The target was proteasome assembly chaperone 3 from Ditrysia.

Target sequence: MELLDVMKNLTIKNVANESNQNFFKSIAADIDDVPTEIVYADYSDKIMLIISQYQKIGSLLMIQKEQVHSPLGSNDIYTTKVIFGASGEEQQVAARHLAEAIDICKPLCIFINLKSYDIETVKACKDIILDLKKEEK

Starting nanobody, numbered sequentially like the target: EVQLVESGGGLVQPGRSLTLSCAASGSISRRYFTGWYRQAPGKQRELVAAIRYIITLKADSVKGRFTISRDNAKNSIYLQMNSLRPEDTALYYCARIRLLNLSADYWGQGTQVTVSS

Predicted complex (target, then binder):
Amino acid sequence: MELLDVMKNLTIKNVANESNQNFFKSIAADIDDVPTEIVYADYSDKIMLIISQYQKIGSLLMIQKEQVHSPLGSNDIYTTKVIFGASGEEQQVAARHLAEAIDICKPLCIFINLKSYDIETVKACKDIILDLKKEEK
Amino acid sequence: EVQLVESGGGLVQPGRSLTLSCAASGSISRRYFTGWYRQAPGKQRELVAAIRYIITLKADSVKGRFTISRDNAKNSIYLQMNSLRPEDTALYYCARIRLLNLSADYWGQGTQVTVSS
Repeated sequence: MELLDVMKNLTIKNVANESNQNFFKSIAADIDDVPTEIVYADYSDKIMLIISQYQKIGSLLMIQKEQVHSPLGSNDIYTTKVIFGASGEEQQVAARHLAEAIDICKPLCIFINLKSYDIETVKACKDIILDLKKEEK
Repeated sequence: EVQLVESGGGLVQPGRSLTLSCAASGSISRRYFTGWYRQAPGKQRELVAAIRYIITLKADSVKGRFTISRDNAKNSIYLQMNSLRPEDTALYYCARIRLLNLSADYWGQGTQVTVSS
């Protein structure tokens, strides 16, 4: 059973328990000829994001935006925690970048597994996620 | 402001190939997908393939058979259709899609593709 199928089932259950909503949005696209699936789910207490190339399971990360106060004022910092799996620096950097780009206001839980973490691929993921967030009918 | 002109349709036998072209008169911005929809008789218009820089989309029904590409110098996109089937018979439209999963804001006039044995 793929992780995406599990997430779809959870989203369907949540919609049945609440009003008819777009908690779960997904797209399958090729990014630089690499098959890519992106899932964006905006829950009341968190954002769930799945980015998967070649249907491979990645690490689960949690990113939170926190304010840090200093004599010069307050700053926003992003903290990253590995919840599950092996996670390298490039995955954590990409996840933090995406959290900043979508300007999260609640915890981001993200599965991410890309063939390459080059800047163009991460930017393409960002662009798709921003389009999914904006959702117009 | 943007004109889209399709070409390359025709009558072909099953298993053969065709290439559709769409020439644009205006800028194809990095913020838009440009792609192909098709409408078979008695059916709703459906997305076939779309492209925006390095991002491409394809309908499951054409995966492995159709390829979309872009030529920036000619401001054109192409749909290479291989292993054509009778079910691919439709009027094919070039379109510019303003946002993903939304209706197109510009349409071509369409080019007919007929696949018959």

All structures and effects on binding were computed, not measured, and reflect how a structure prediction model judged the interface.

## Trial 1: Positions 52, 54, 55 and 102

R52→Q + I54→Y + I55→N + L102→I made predicted binding far weaker. In the starting binder's CDR2 loop, R52 formed salt bridges with target D127 and D131, I54 lay against target I31, D32, E120 and A124, and I55 covered target A124 and I128. Binder L102 had no lasting contact. The variant could not be placed reliably; lost charge pairing and disturbed nonpolar packing were both plausible causes.

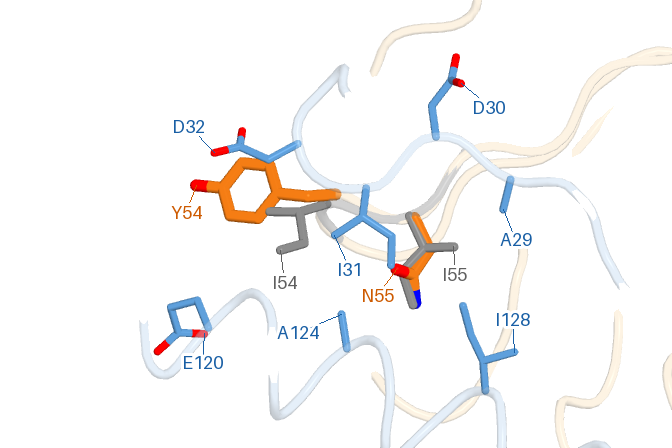
I54→Y + I55→N overlaid on the earlier pose near target I31, A124 and I128, with old side chains gray, new ones orange and target residues blue. Here and below, any dashes link polar atoms that lie close in one sampled model; only those that persist from model to model count as bonds in the text.

## Trial 2: Positions 33 and 57

With F33→Y + L57→V, the nanobody was more likely to bind, by the model, and became the running best. Binder F33 had made no consistent contact, whereas tyrosine grazed target I128 and D131. The shorter valine kept leucine's contact with target A29 but gave up I27. The binder also shifted, bringing its R52 against target D127, so the gain could not be traced to either change.

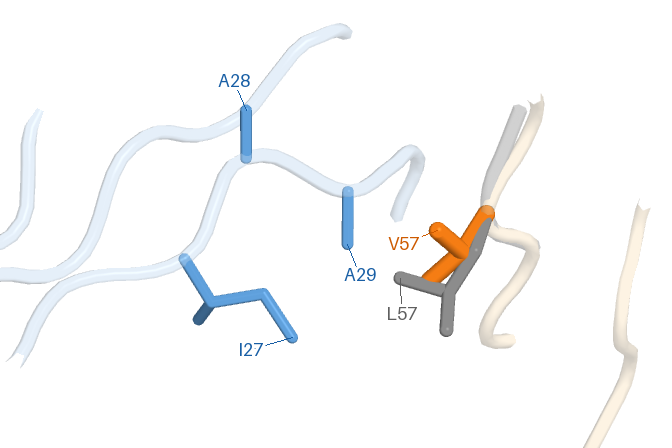
L57→V beside target I27, A28 and A29.

## Trial 3: Positions 54 and 98

Predicted binding became much weaker after I54→H + R98→E, and the pair was dropped. No dependable pose emerged. Binder R98 had not steadily touched the target, so suspicion fell on placing a polar ring where isoleucine had met target I31 and A124. An indirect effect of the charge reversal remained possible.

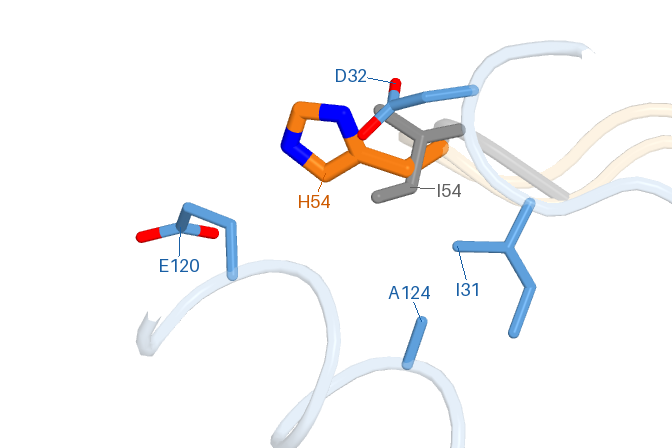
I54→H among target I31, D32, E120 and A124.

## Trial 4: Positions 33 and 52

Y33→K + R52→L left the design far less likely to bind than the running best, by the model. Binder Y33 had brushed target I128 and D131, while R52 had rested on target D127 and paired with D131. Leucine could offer those acids neither charge nor hydrogen bonds, and the new lysine apparently did not compensate, though the variant's contacts were unresolved.

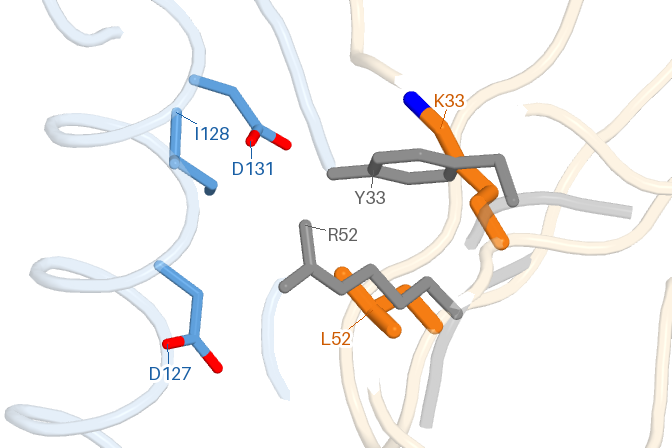
Y33→K + R52→L near target D127, I128 and D131.

## Trial 5: Positions 54 and 101

I54→D + N101→E gave much weaker predicted binding and was discarded. Binder I54 had lain against target D32 and E120, and binder N101 had hydrogen-bonded through its backbone to target E135. Both changes thus put negative charge near acidic residues. Repulsion was a reasonable inference, although there was no trustworthy pose to confirm it.

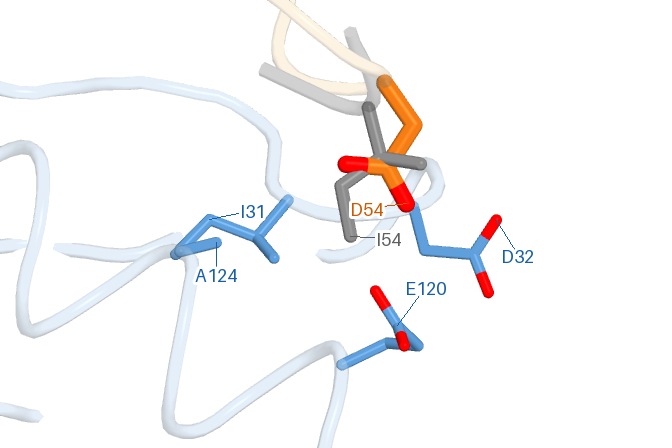
I54→D overlaid on the earlier pose, with target I31, D32, E120 and A124.

## Trial 6: Positions 56 and 100

After T56→K + L100→I, predicted binding was about the same, and the running best stood. Lysine preserved the backbone hydrogen bond to target D30 and added a salt bridge to target D33. Binder position 100 traded packing on target D131 for a glancing touch on K134. The shifted binder also reached target M1 and L3, but its N101 no longer lay against target E135. Gains and losses may have cancelled.

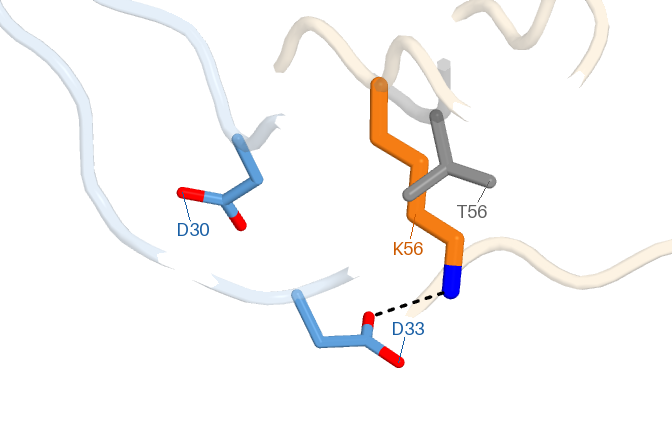
T56→K with target D30 and D33.

## Trial 7: Positions 54, 55, 57 and 100

By the model, I54→Y + I55→W + V57→W + L100→Y made binding far less likely, and none was retained. The original aliphatic side chains had together covered a surface including target A29, I31, A124, I128 and D131. Large aromatic rings probably crowded this fit, but the variant's placement was too uncertain to identify a clash.

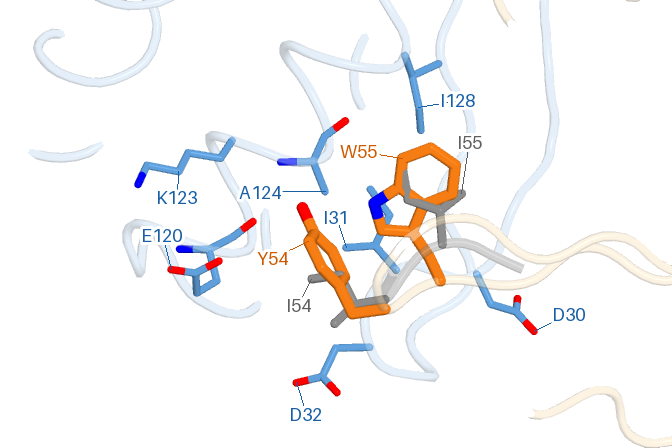
I54→Y + I55→W superimposed on the earlier pose near target I31, K123, A124 and I128.

## Trial 8: Positions 53 and 100

Y53→S + L100→I left predicted binding essentially unchanged and was not adopted. Serine lost tyrosine's hydrogen bond to target E120, suggesting that this bond was dispensable. Isoleucine maintained leucine's contact with target D131 and added E135, while binder N101 lost its packing against that glutamate.

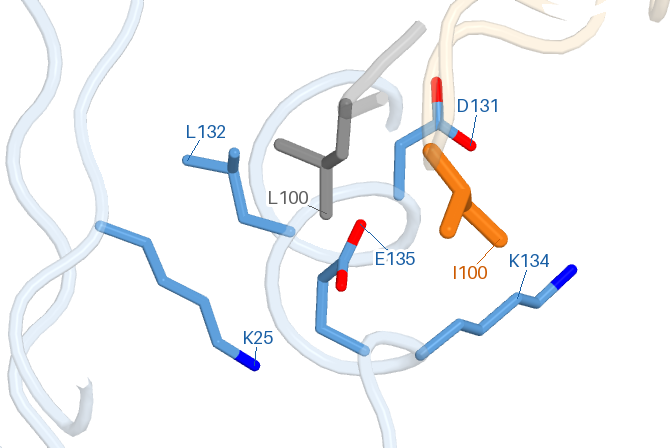
L100→I near target D131, L132, K134 and E135.

## Trial 9: Positions 54 and 101

I54→P + N101→E produced weaker predicted binding than the running best. In a shifted pose, proline retained a backbone hydrogen bond with target D32 and contact with D32 and A124, but no longer reached I31 or E120. Binder E101 sat against target E135, like charges together, without the former hydrogen bond. Reduced packing, repulsion or both could have explained the decline.

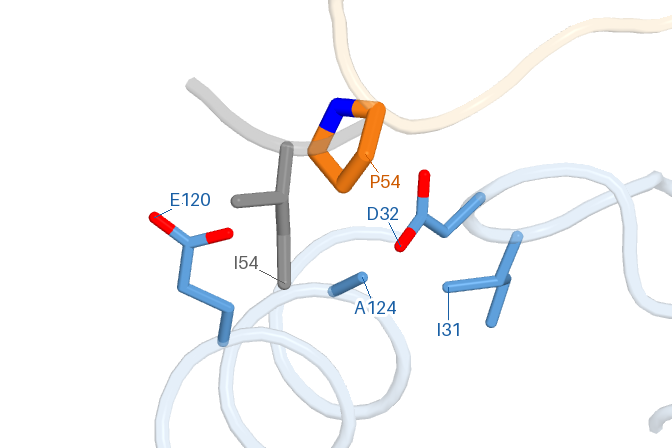
I54→P beside target I31, D32, E120 and A124.

## Trial 10: Positions 52, 54, 55 and 98

With R52→K + I54→V + I55→L + R98→I, predicted binding was far weaker, so the running best stayed. No reliable arrangement was found, although the CDR2 changes were conservative. Lysine lacked the broad guanidinium group that had paired with target D131, while valine and leucine altered side-chain length or branching over target I31, A124 and I128. Exact shape may have mattered, though replacing the noncontacting binder R98 could also have contributed.

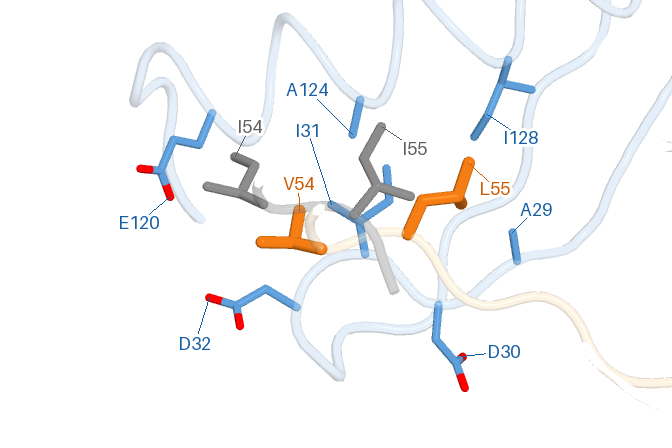
I54→V + I55→L with target I31, A124 and I128.

## Trial 11: Positions 52 and 98

The R52→Y + R98→L variant was about as likely to bind as the running best, by the model, and was set aside. Tyrosine gave up the salt bridge to target D131 but lay against D127 and hydrogen-bonded to it. As the pose moved, binder R31 took over pairing with target D131, perhaps compensating, although it also approached the like-charged target K134. Binder N101 lost its packing on target E135, and position 98 still had no stable partner.

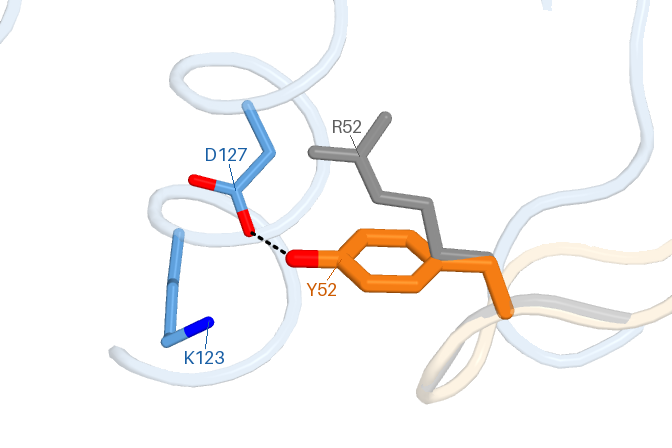
R52→Y near target K123 and D127, with the old binder laid onto the new pose.

## Trial 12: Positions 54 and 55

I54→G + I55→F resulted in much weaker predicted binding and was not kept. The isoleucines had jointly spanned target I31 on a strand and A124 and I128 on a helix. Glycine removed one side chain and presumably loosened the loop, and a neighbouring phenylalanine apparently could not make up for it. The new contacts could not be established.

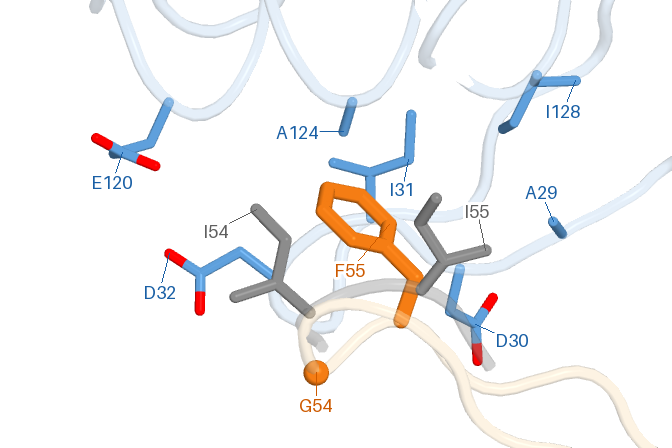
I54→G + I55→F overlaid on the earlier pose beside target I31, A124 and I128.

## Trial 13: Positions 58 and 99

K58→Y + L99→R made predicted binding stronger, and both changes entered the running best. Binder position 58 only skimmed target D30, before and after. Position 99 exchanged leucine's contact with target D131 for a salt bridge to E135, a plausible benefit on this acidic surface. The pose also moved: binder Y33 settled against target D131 and binder N101 hydrogen-bonded to that residue's backbone, while binder R52 lost its bridge there and N101 its packing on target E135.

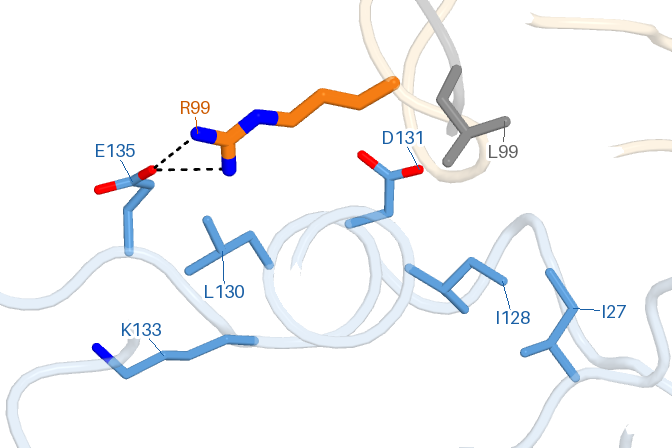
L99→R near target D131, K133 and E135.

## Trial 14: Positions 56, 97, 99 and 101

T56→K + I97→Q + R99→Y + N101→T made binding more likely, by the model, and was carried forward. Binder K56 again paired with target D33, while position 97 remained without a steady contact. Binder Y99 surrendered the bridge to target E135 and leaned on K134. Binder T101 kept the hydrogen bond to target D131's backbone and added packing against L132.

In the adjusted pose, binder L102 reached target K134 and E136, while binder V57 lost a contact with target I27. Broader packing along the target's C-terminal end may have helped, but no change was isolated.

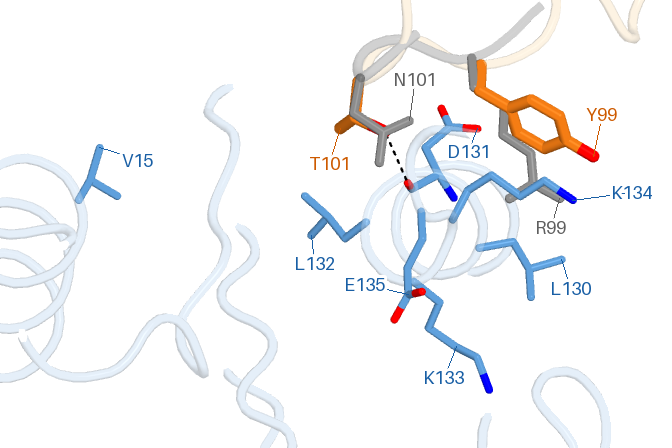
R99→Y + N101→T beside target D131, L132, K134 and E135.

## Trial 15: Positions 30, 52, 55 and 100

Predicted binding was far weaker with R30→F + R52→K + I55→L + L100→S, which was rejected. Binder R30 had paired with target E120, and R52 with target D127 and D131. Binder I55 had covered target A124 and I128, and L100 target I27. Charge pairing and nonpolar packing were both at risk, and without a credible pose their roles could not be separated.

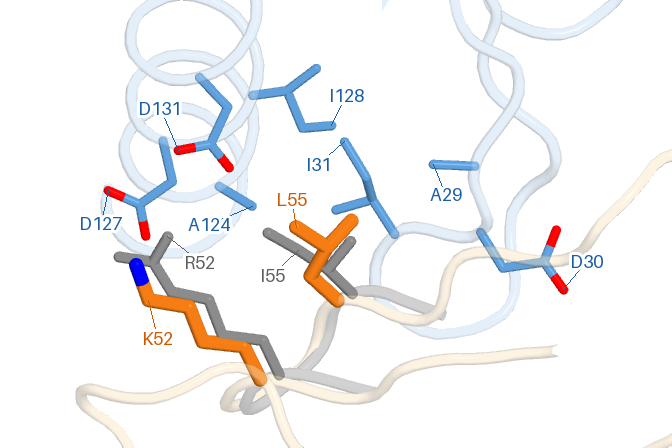
R52→K + I55→L near target A124, D127, I128 and D131.

## What the predictions favored

The best design came from trial 14 and carried F33→Y + T56→K + L57→V + K58→Y + I97→Q + L99→Y + N101→T. Its interface was modelled with confidence, and its predicted binding was far stronger than the starting nanobody's.

Final sequence: EVQLVESGGGLVQPGRSLTLSCAASGSISRRYYTGWYRQAPGKQRELVAAIRYIIKVYADSVKGRFTISRDNAKNSIYLQMNSLRPEDTALYYCARQRYLTLSADYWGQGTQVTVSS

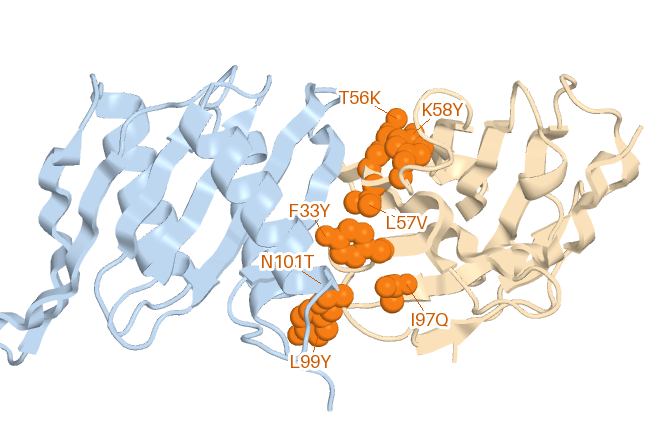
The final complex, with the target pale blue, the binder pale orange and side chains differing from the start as orange spheres.

The predictions favored isoleucines at binder positions 54 and 55, over target I31, A124 and I128. Every variant replacing either fared worse, though always with other changes present. Alongside them, the backbones of binder residues 54 and 56 bonded to target D32 and D30, and aliphatic binder V57 and L100 covered target A29 and I27.

Around this core, the model favored positive or hydrogen-bonding partners for the target's acids: binder R30 for E120, K56 for D33, R52 for D127 and D131, and Y33 for D131. Tyrosine was tolerated at position 52 in one rearranged pose, and an added salt bridge did not guarantee a gain. In CDR3, binder Y99, T101 and L102 supplied packing surface for target L132, K134 and E136.

The predictions disfavored combinations that reshaped or enlarged the isoleucine pair, put acids at binder positions 54 or 101, or replaced binder R52 with glutamine, leucine or lysine.